# Fitting a nanobody to a Campylobacter rectus CPCC protein

The surface this binder covers is a patchwork of loops and short helical stretches, with aromatic and aliphatic side chains, exposed backbone and a few arginines. It belongs to a CPCC family cysteine-rich protein from Campylobacter rectus, and the binder is a nanobody (VHH). All structures and outcomes here come from computation, and no affinity has been measured.

Target sequence: MIRCPCCGYLTMKYINANDGFCVDICPVCFWQFDNISNSDPDRSRGPNSVSLNQAKENYKKMGAMEERFLHFVRPP

Starting nanobody: QVQLVESGGGLVQAGGSLRLSCAASGFTVSNAFMAWYRQAPGKEREWVAAISRGDGYTRYADSVKGRFTISRDNAKNTVYLQMNSLKPEDTAVYYCNVLVYTGGYLLDEYWGQGTQVTVSA

In silico complex, binder last:
Amino acid sequence: MIRCPCCGYLTMKYINANDGFCVDICPVCFWQFDNISNSDPDRSRGPNSVSLNQAKENYKKMGAMEERFLHFVRPP
Amino acid sequence: QVQLVESGGGLVQAGGSLRLSCAASGFTVSNAFMAWYRQAPGKEREWVAAISRGDGYTRYADSVKGRFTISRDNAKNTVYLQMNSLKPEDTAVYYCNVLVYTGGYLLDEYWGQGTQVTVSA
């Protein structure tokens, strides 16, 4: 288990390596694990619509990486 | 093709109950994040309840906690909203909503057409 790079909580249980993208979604902030965004945190190129740094800012402001996920997140 | 078809709406007296259904096709409900929203005339659409993929973690808007229950039936590929102790303020068109992977790594959003619920005093 690893920490979610967006919210920092220990929520990422598995990394699916079969296709090079992880479909693991953090239940706390809804960040989808993505090696590309981890290595380039100002760029939105993987499965997430916003960059990692934008997602962190969104989490601090509203409690999710994007507004459209706000009602599916759960507390840490 | 993803489709969501709501049913079960109608006219009911205050204090009564209704169960709404959202029949899904094109995806498996246990692999999706599903929610109910509602929209009363002249108001913005508001979130009511949500159920997460896998373990089925549920959340509710404060205005419906203790009265409404979201659930799913994987065999029928259907999500339900059981509405008890209905109030006139619950009068709205109720919409089913889904976030799901349909052929890639992006979560796509879909909406149903809505079902009318009218609660009379």
């Amino acid at each position: 288990m690893i920490r979610c790079p967006c919210c920092g909580y220990l929520t990422m249980k598995y990394i699916n390596a079969n296709d090079g993208f992880c479909v693991d979604i953090c239940p706390v902030c809804f960040w989808q694990f993505d090696n590309i965004s981890n290595s380039d945190p100002d760029r939105s190129r993987g499965p997430n619509s916003v960059s990692l740094n934008q997602a962190k800012e969104n989490y601090k402001k509203m409690g999710a990486m994007e507004e459209r996920f706000l009602h599916f997140v759960r507390p840490p | 093709q993803v489709q969501l078809v709501e049913s079960g709406g109608g006219l009911v007296q205050a204090g009564g109950s209704l169960r709404l259904s959202c029949a899904a096709s094109g995806f498996t409900v246990s692999n999706a994040f599903m929610a109910w929203y509602r929209q009363a005339p002249g108001k913005e659409r508001e979130w009511v309840a949500a159920i997460s993929r896998g373990d089925g973690y549920t959340r509710y808007a404060d205005s419906v906690k203790g009265r409404f229950t979201i659930s799913r039936d994987n065999a029928k590929n259907t999500v339900y909203l059981q509405m008890n102790s209905l109030k006139p303020e619950d009068t709205a068109v109720y919409y089913c909503n889904v976030l799901v992977y349909t052929g890639g790594y992006l979560l796509d959003e879909y909406w149903g057409q809505g079902t009318q619920v009218t609660v009379s005093a």

Numbering runs sequentially along each chain, without an antibody scheme. Mutations are always in the binder, and each step modifies the running best, initially the starting nanobody.

## Step 1

Is the F33Y variant a better binder than the running best? It is predicted to be about equal, so the mutation is not kept. Both Phe33 and Tyr33 in CDR1 rest against the target's Ile25, Phe30 and Phe72. The ring appears to do the work, with the hydroxyl adding little.

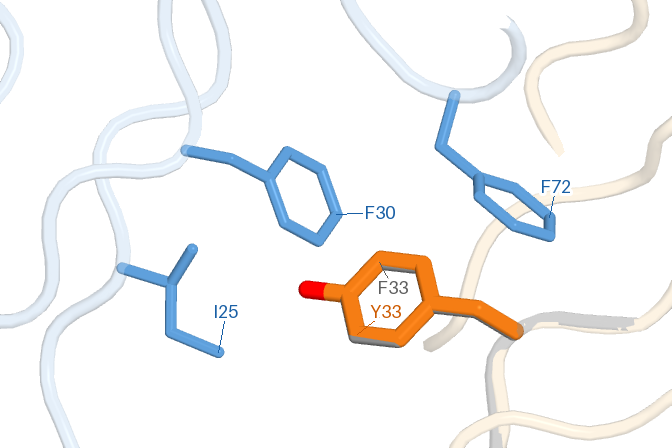
F33Y beside target Ile25, Phe30 and Phe72, with the old side chain gray, the new one orange and target residues blue. Only one of the repeated predictions is pictured each time, with dashes for its possible hydrogen bonds; the discussion ignores those that don't recur across predictions.

## Step 2

Would dropping D55N from a test panel mean missing a better binder? No, predicted binding declines sharply. Asp55 in CDR2 forms a salt bridge with the target's Arg74, whereas the Asn55 variant cannot be placed reliably. Asparagine is similar in size but neutral, which suggests that the charge matters.

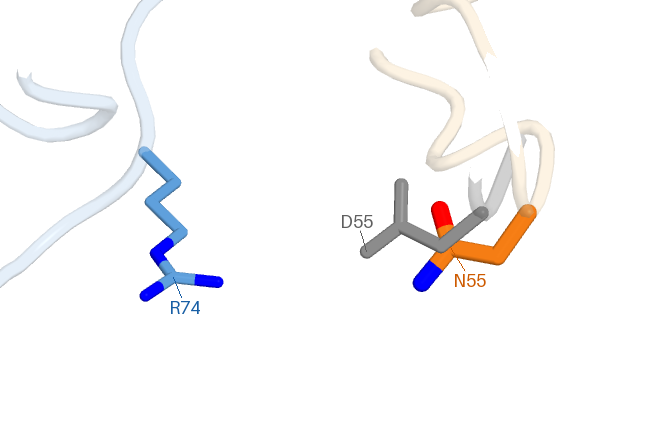
D55N beside target Arg74.

## Step 3

After S52Y, R53S and Y105W, does the binder attach better than before? No, it is predicted to attach far less well, in no dependable orientation. In CDR2, Ser52 grazes the target's Phe72 and Arg74, and Arg53 hydrogen-bonds to the target's Val23 backbone. Tyr105 in CDR3 lies against target Gly46 and Pro47. Crowding at 52 or lost reach at 53 could be responsible, but the mutations are not separated.

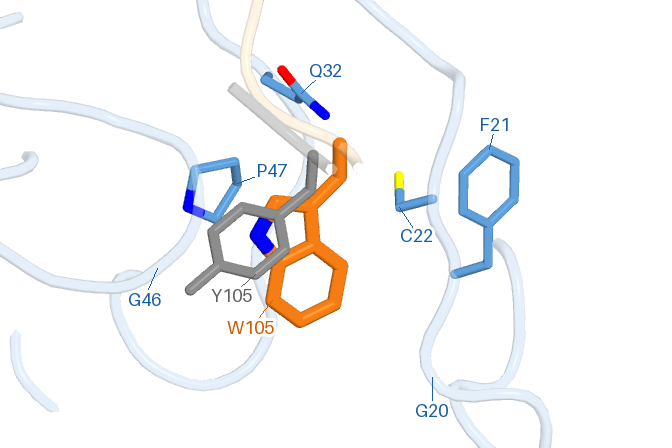
Y105W near target Phe21, Gln32, Gly46 and Pro47.

## Step 4

What is the likely effect of D55Y? A large loss in predicted binding, with no trustworthy model of the complex. A bulky, neutral tyrosine cannot reproduce Asp55's salt bridge to target Arg74, again pointing to a need for negative charge.

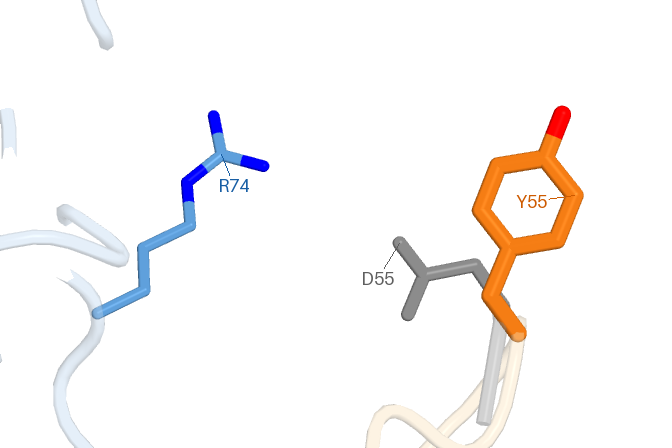
D55Y beside target Arg74.

## Step 5

Suppose D55K, Y57N and L107I were introduced: what would happen to binding? It would probably weaken greatly, and the variant's placement is uncertain. Lysine brings positive charge to the site facing target Arg74, while asparagine removes the CDR2 ring lying against that arginine. Leu107 in CDR3 normally touches target Phe69 and hydrogen-bonds through its backbone to target Arg68. Losing Asp55 could suffice, so the other mutations cannot be judged.

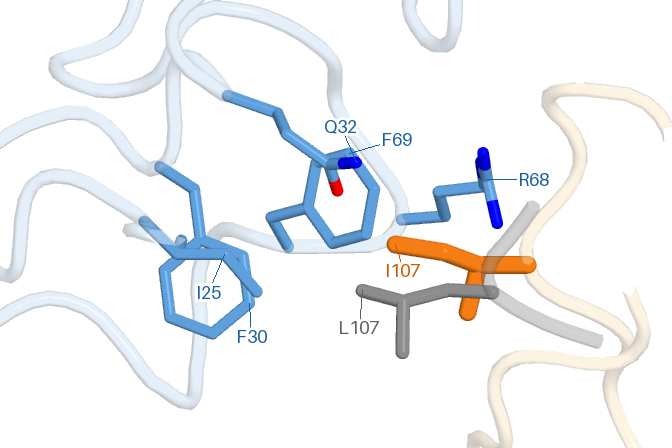
L107I near target Phe30, Arg68 and Phe69, with the variant overlaid on the earlier design's pose.

## Step 6

How does the variant with A35S, I51V and D55N compare with the running best? It is predicted to underperform badly, without settling into a clear position. Ala35 in CDR1 contacts target Phe72, which Ile51 in CDR2 only brushes. Since D55N causes a large drop alone, this step says little about its companions.

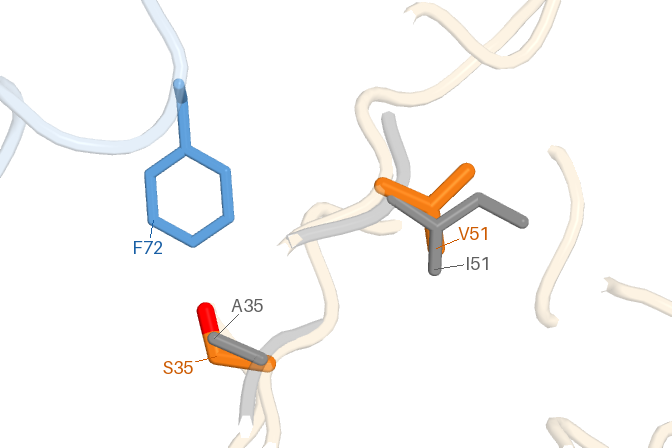
A35S and I51V beside target Phe72.

## Step 7

F33M, A50K and S52A together make a better binder: agree or disagree? Disagree; predicted binding is much worse, and no reliable arrangement emerges. Phe33 and CDR2's Ala50 both contact target Phe72, with Ser52 at its edge. A long, charged lysine plausibly fits poorly there, though the lost ring at 33 or hydroxyl at 52 may contribute.

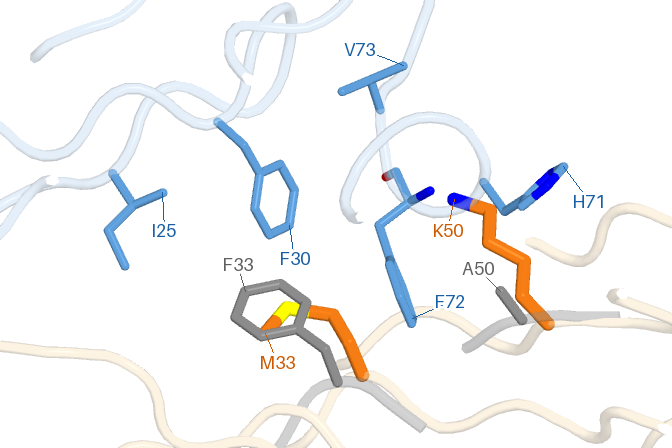
F33M and A50K near target Ile25, Phe30, His71 and Phe72.

## Step 8

Would passing over the combination F33Y, Y101H and Y105W mean missing a better binder? Yes, it is predicted to bind far better, and it becomes the running best.

Tyr33 keeps the same partners as Phe33. In CDR3, His101 retains Tyr101's contact and hydrogen bond with target Gln32, but touches target Val23 in place of Ile25. Trp105 shifts from the target's Gly46 and Pro47 to its Phe21 and Cys22, and adds a hydrogen bond from its own backbone to Gln32. The binder's Leu107 loses its bond to target Arg68.

Because F33Y alone changes little, the CDR3 pair probably drives the gain, perhaps by seating a broader ring against the target's loops. Neither mutation can be credited individually.

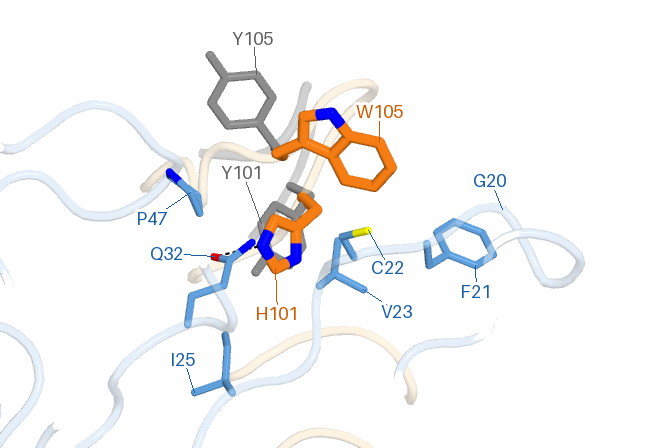
Y105W and Y101H near target Phe21, Cys22, Val23, Ile25, Gln32 and Pro47.

## Step 9

Does the binder attach better after Y57P? No, it is expected to attach much less well, and its position becomes uncertain. Tyr57 offers a flat face to target Arg74. Proline removes that face and constrains the backbone, possibly disturbing nearby Asp55.

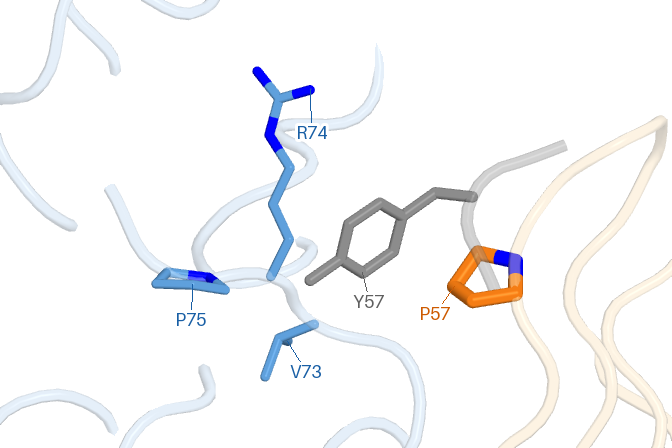
Y57P beside target Val73, Arg74 and Pro75.

## Step 10

What is Y33E likely to do? It brings a large predicted loss. Glu33 still touches target Phe30 and Phe72 but loses Ile25, and a carboxylate probably suits this oily patch poorly. CDR2 contacts also change: Arg53 loses its bond to target Val23, Ser52 gains one to target Arg74, and Arg59 trades contacts with target Leu70 and His71 for Phe72.

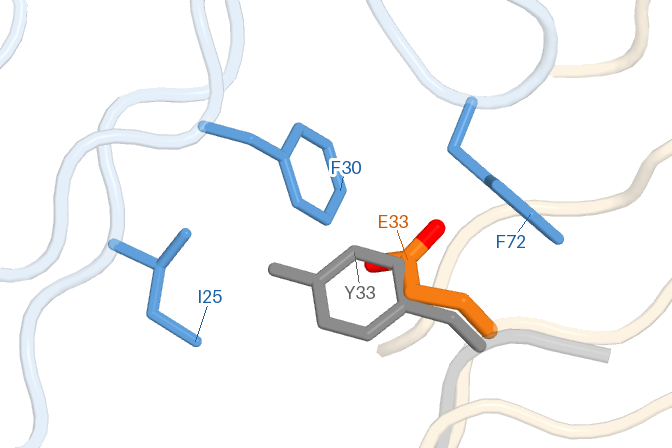
Y33E beside target Ile25, Phe30 and Phe72.

## Step 11

If R59H, L99R and H101F were introduced, what would happen? Binding would probably weaken severely, with no credible docked structure. Arg59 in CDR2 hydrogen-bonds to the backbone of target Leu70 and Val73, a span histidine may not reach. Arginine puts charge where CDR3's Leu99 meets target Phe69 and Phe72, and phenylalanine cannot make His101's bond to target Gln32. Any of these could contribute.

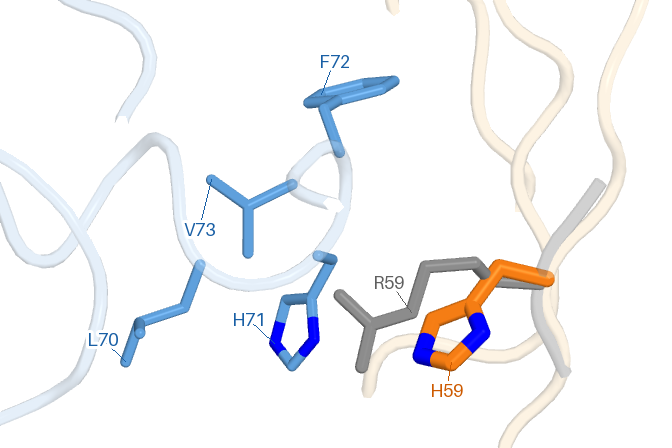
R59H near target Leu70, His71, Phe72 and Val73, superimposed on the earlier design's pose.

## Step 12

How does L99Y measure up against the running best? It is predicted to outperform it and is carried forward. Like Leu99, Tyr99 contacts target Phe69 and Phe72, but its ring may fit this aromatic pair more fully. Elsewhere, Trp105 gains contact with target Ile36, while His101 keeps its hydrogen bond to target Gln32 but no longer nestles against it.

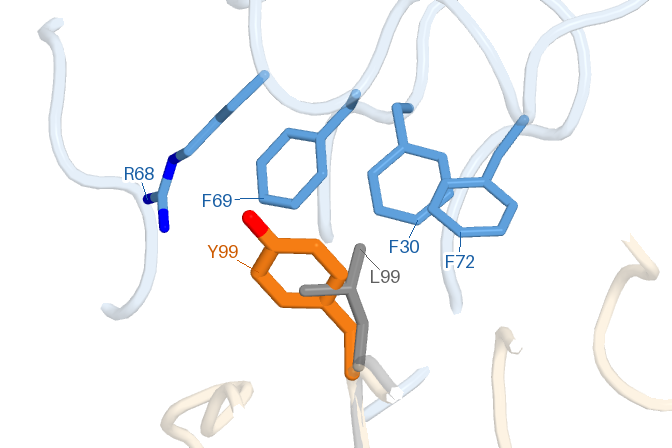
L99Y near target Phe30, Arg68, Phe69 and Phe72.

## Step 13

Is the R59M variant a better binder than the running best? No, its predicted binding is far worse, and it cannot be positioned with confidence. Methionine might mimic Arg59's contact with target His71, but its side chain cannot donate hydrogen bonds to the target's Leu70 and Val73 backbone.

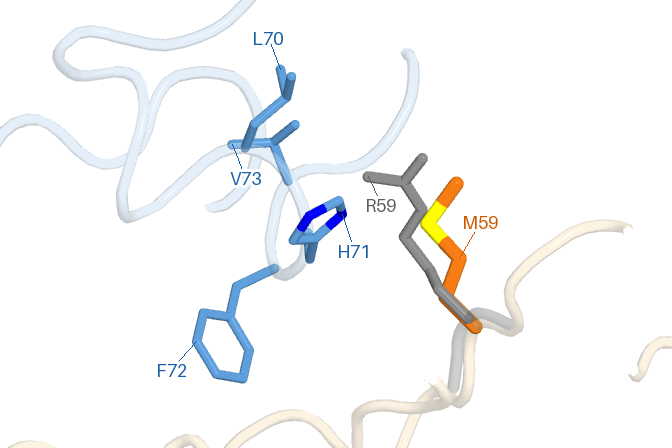
R59M near target Leu70, His71, Phe72 and Val73, overlaid on the earlier design's pose.

## Step 14

Would leaving out R59L mean overlooking a better binder? No, computed binding falls steeply, and the placement is again unreliable. Leucine is shorter than arginine and has no side-chain donors. Together with R59M, this suggests that hydrophobic contact cannot replace Arg59's bonds to the target backbone.

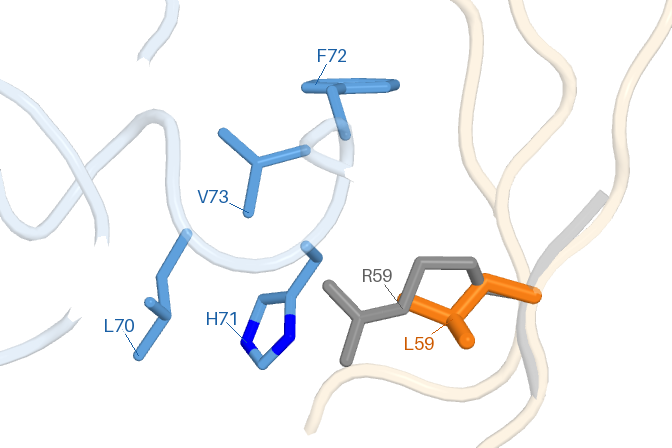
R59L near target Leu70, His71, Phe72 and Val73, laid over the earlier design's pose.

## Step 15

After Y99R, does the binder hold the target better? No, it is predicted to hold much less well. Arg99 keeps Tyr99's contacts with target Phe69 and Phe72 but brings a positive charge close to target Arg68. Repulsion is a likely cause, since neutral leucine and tyrosine are both accommodated here.

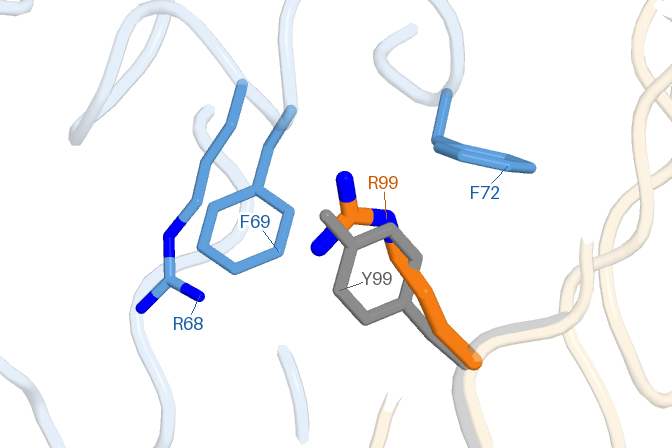
Y99R beside target Arg68, Phe69 and Phe72.

## Step 16

What is the likely effect of Y33G, Y99F and G104P? A large predicted loss, with no convincing binding arrangement. Glycine removes the ring covering target Ile25, Phe30 and Phe72, while Phe99 drops only a hydroxyl. Proline stiffens CDR3 where Gly104 skims target Phe21 and Val23. The missing ring and constrained loop are plausible causes, but neither is isolated.

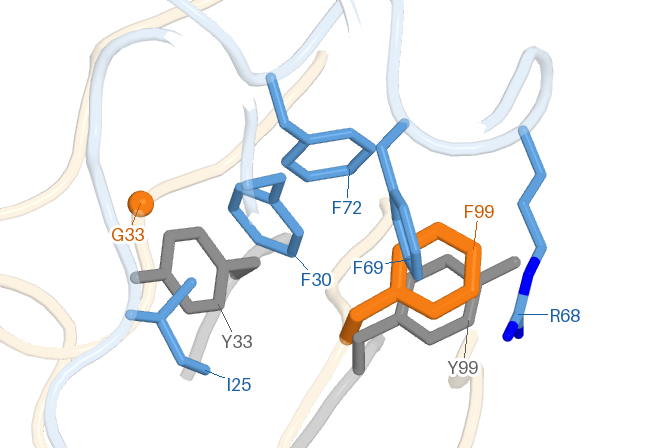
Y99F and Y33G near target Ile25, Phe30, Phe69 and Phe72.

## Step 17

Suppose Y33F, S52R and W105Y were introduced: how would binding respond? It would probably weaken. Phe33 keeps Tyr33's partners. Arg52 exchanges serine's hydrogen bond to the target's Phe72 backbone for one to its Pro27 backbone. It also presses against the like-charged target Arg74, and Asp55's salt bridge disappears. Tyr105 keeps the target's Phe21, Pro47 and Gln32 but loses Ile36 and Gly46. Both the charge clash and the smaller ring may matter.

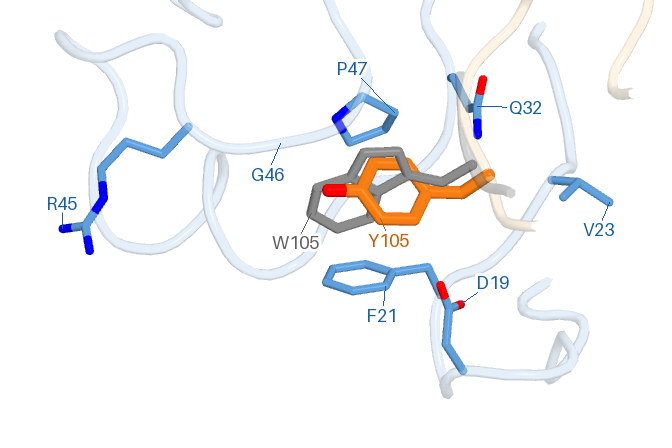
W105Y near target Phe21, Gln32, Gly46 and Pro47.

## Step 18

How does the variant with Y33I, H101F and L106F compare with the running best? It is predicted to fall far short. Ile33 loses target Ile25. Phe101 gains contact with that residue but forfeits His101's hydrogen bond to target Gln32. In CDR3, Phe106 touches target Pro47 just as Leu106 does, while Leu107 loses target Phe30. New CDR2 hydrogen bonds to target His71 and Arg74 apparently do not compensate, and no single mutation can be blamed.

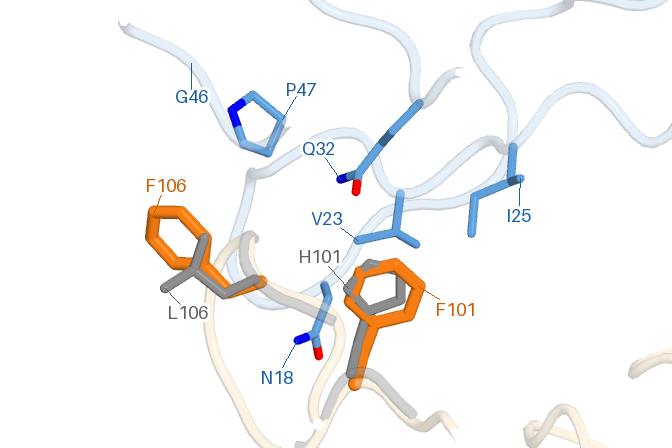
H101F and L106F near target Val23, Ile25, Gln32 and Pro47.

## Step 19

On the current running best, D55Y gives a better binder: agree or disagree? Disagree; it is predicted to bind far worse. The salt bridge to target Arg74 is gone, and Tyr55 finds no stable partner. Ala50 gains contact with target His71, and Trp105 loses target Ile36. Even the reworked CDR3 seems unable to make up for the missing charge pair.

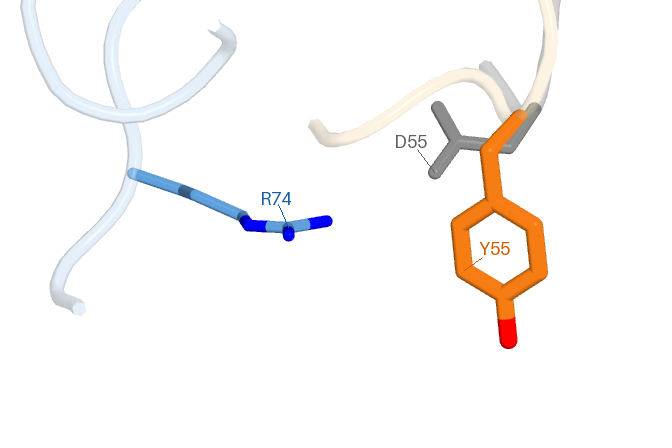
D55Y next to target Arg74.

## What this target wants from a binder

The best design overall comes from step 12 and carries F33Y, L99Y, Y101H and Y105W. It is predicted to bind far better than the starting nanobody, with a confidently modelled interface.

Final nanobody: QVQLVESGGGLVQAGGSLRLSCAASGFTVSNAYMAWYRQAPGKEREWVAAISRGDGYTRYADSVKGRFTISRDNAKNTVYLQMNSLKPEDTAVYYCNVYVHTGGWLLDEYWGQGTQVTVSA

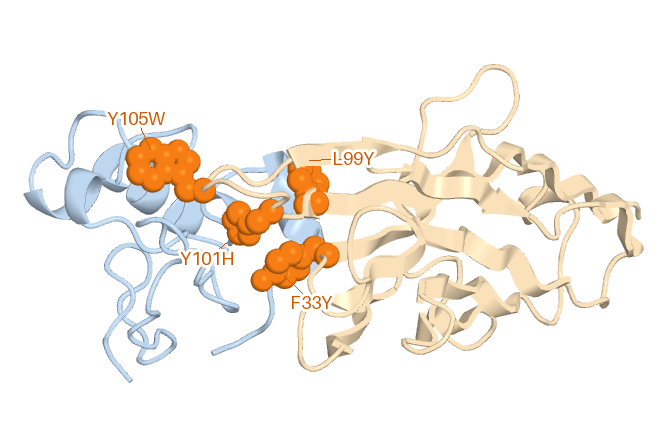
The whole final complex, with the target pale blue, the binder pale orange and side chains that differ from the start shown as orange spheres.

The predictions favor aromatic rings over the target's hydrophobic patch: tyrosine or phenylalanine at binder position 33, against Ile25, Phe30 and Phe72, and tyrosine at 99, against Phe69 and Phe72. They also favor His101 and Trp105 as a pair, with both hydrogen-bonding to target Gln32 and the tryptophan spanning target Phe21, Ile36, Gly46 and Pro47.

In CDR2, they favor Asp55 for its charge and Tyr57 for its flat face, both against target Arg74, and Arg59 for its hydrogen bonds to the target backbone. Keeping Ala50 and Ser52 small and retaining Arg53 looks prudent, though these change only in combinations.

The predictions argue against neutralizing binder position 55, putting proline at 57 or a hydrophobic side chain at 59, and placing negative charge at 33. They also disfavor positive charge at 99, near target Arg68, and possibly at 52, near target Arg74.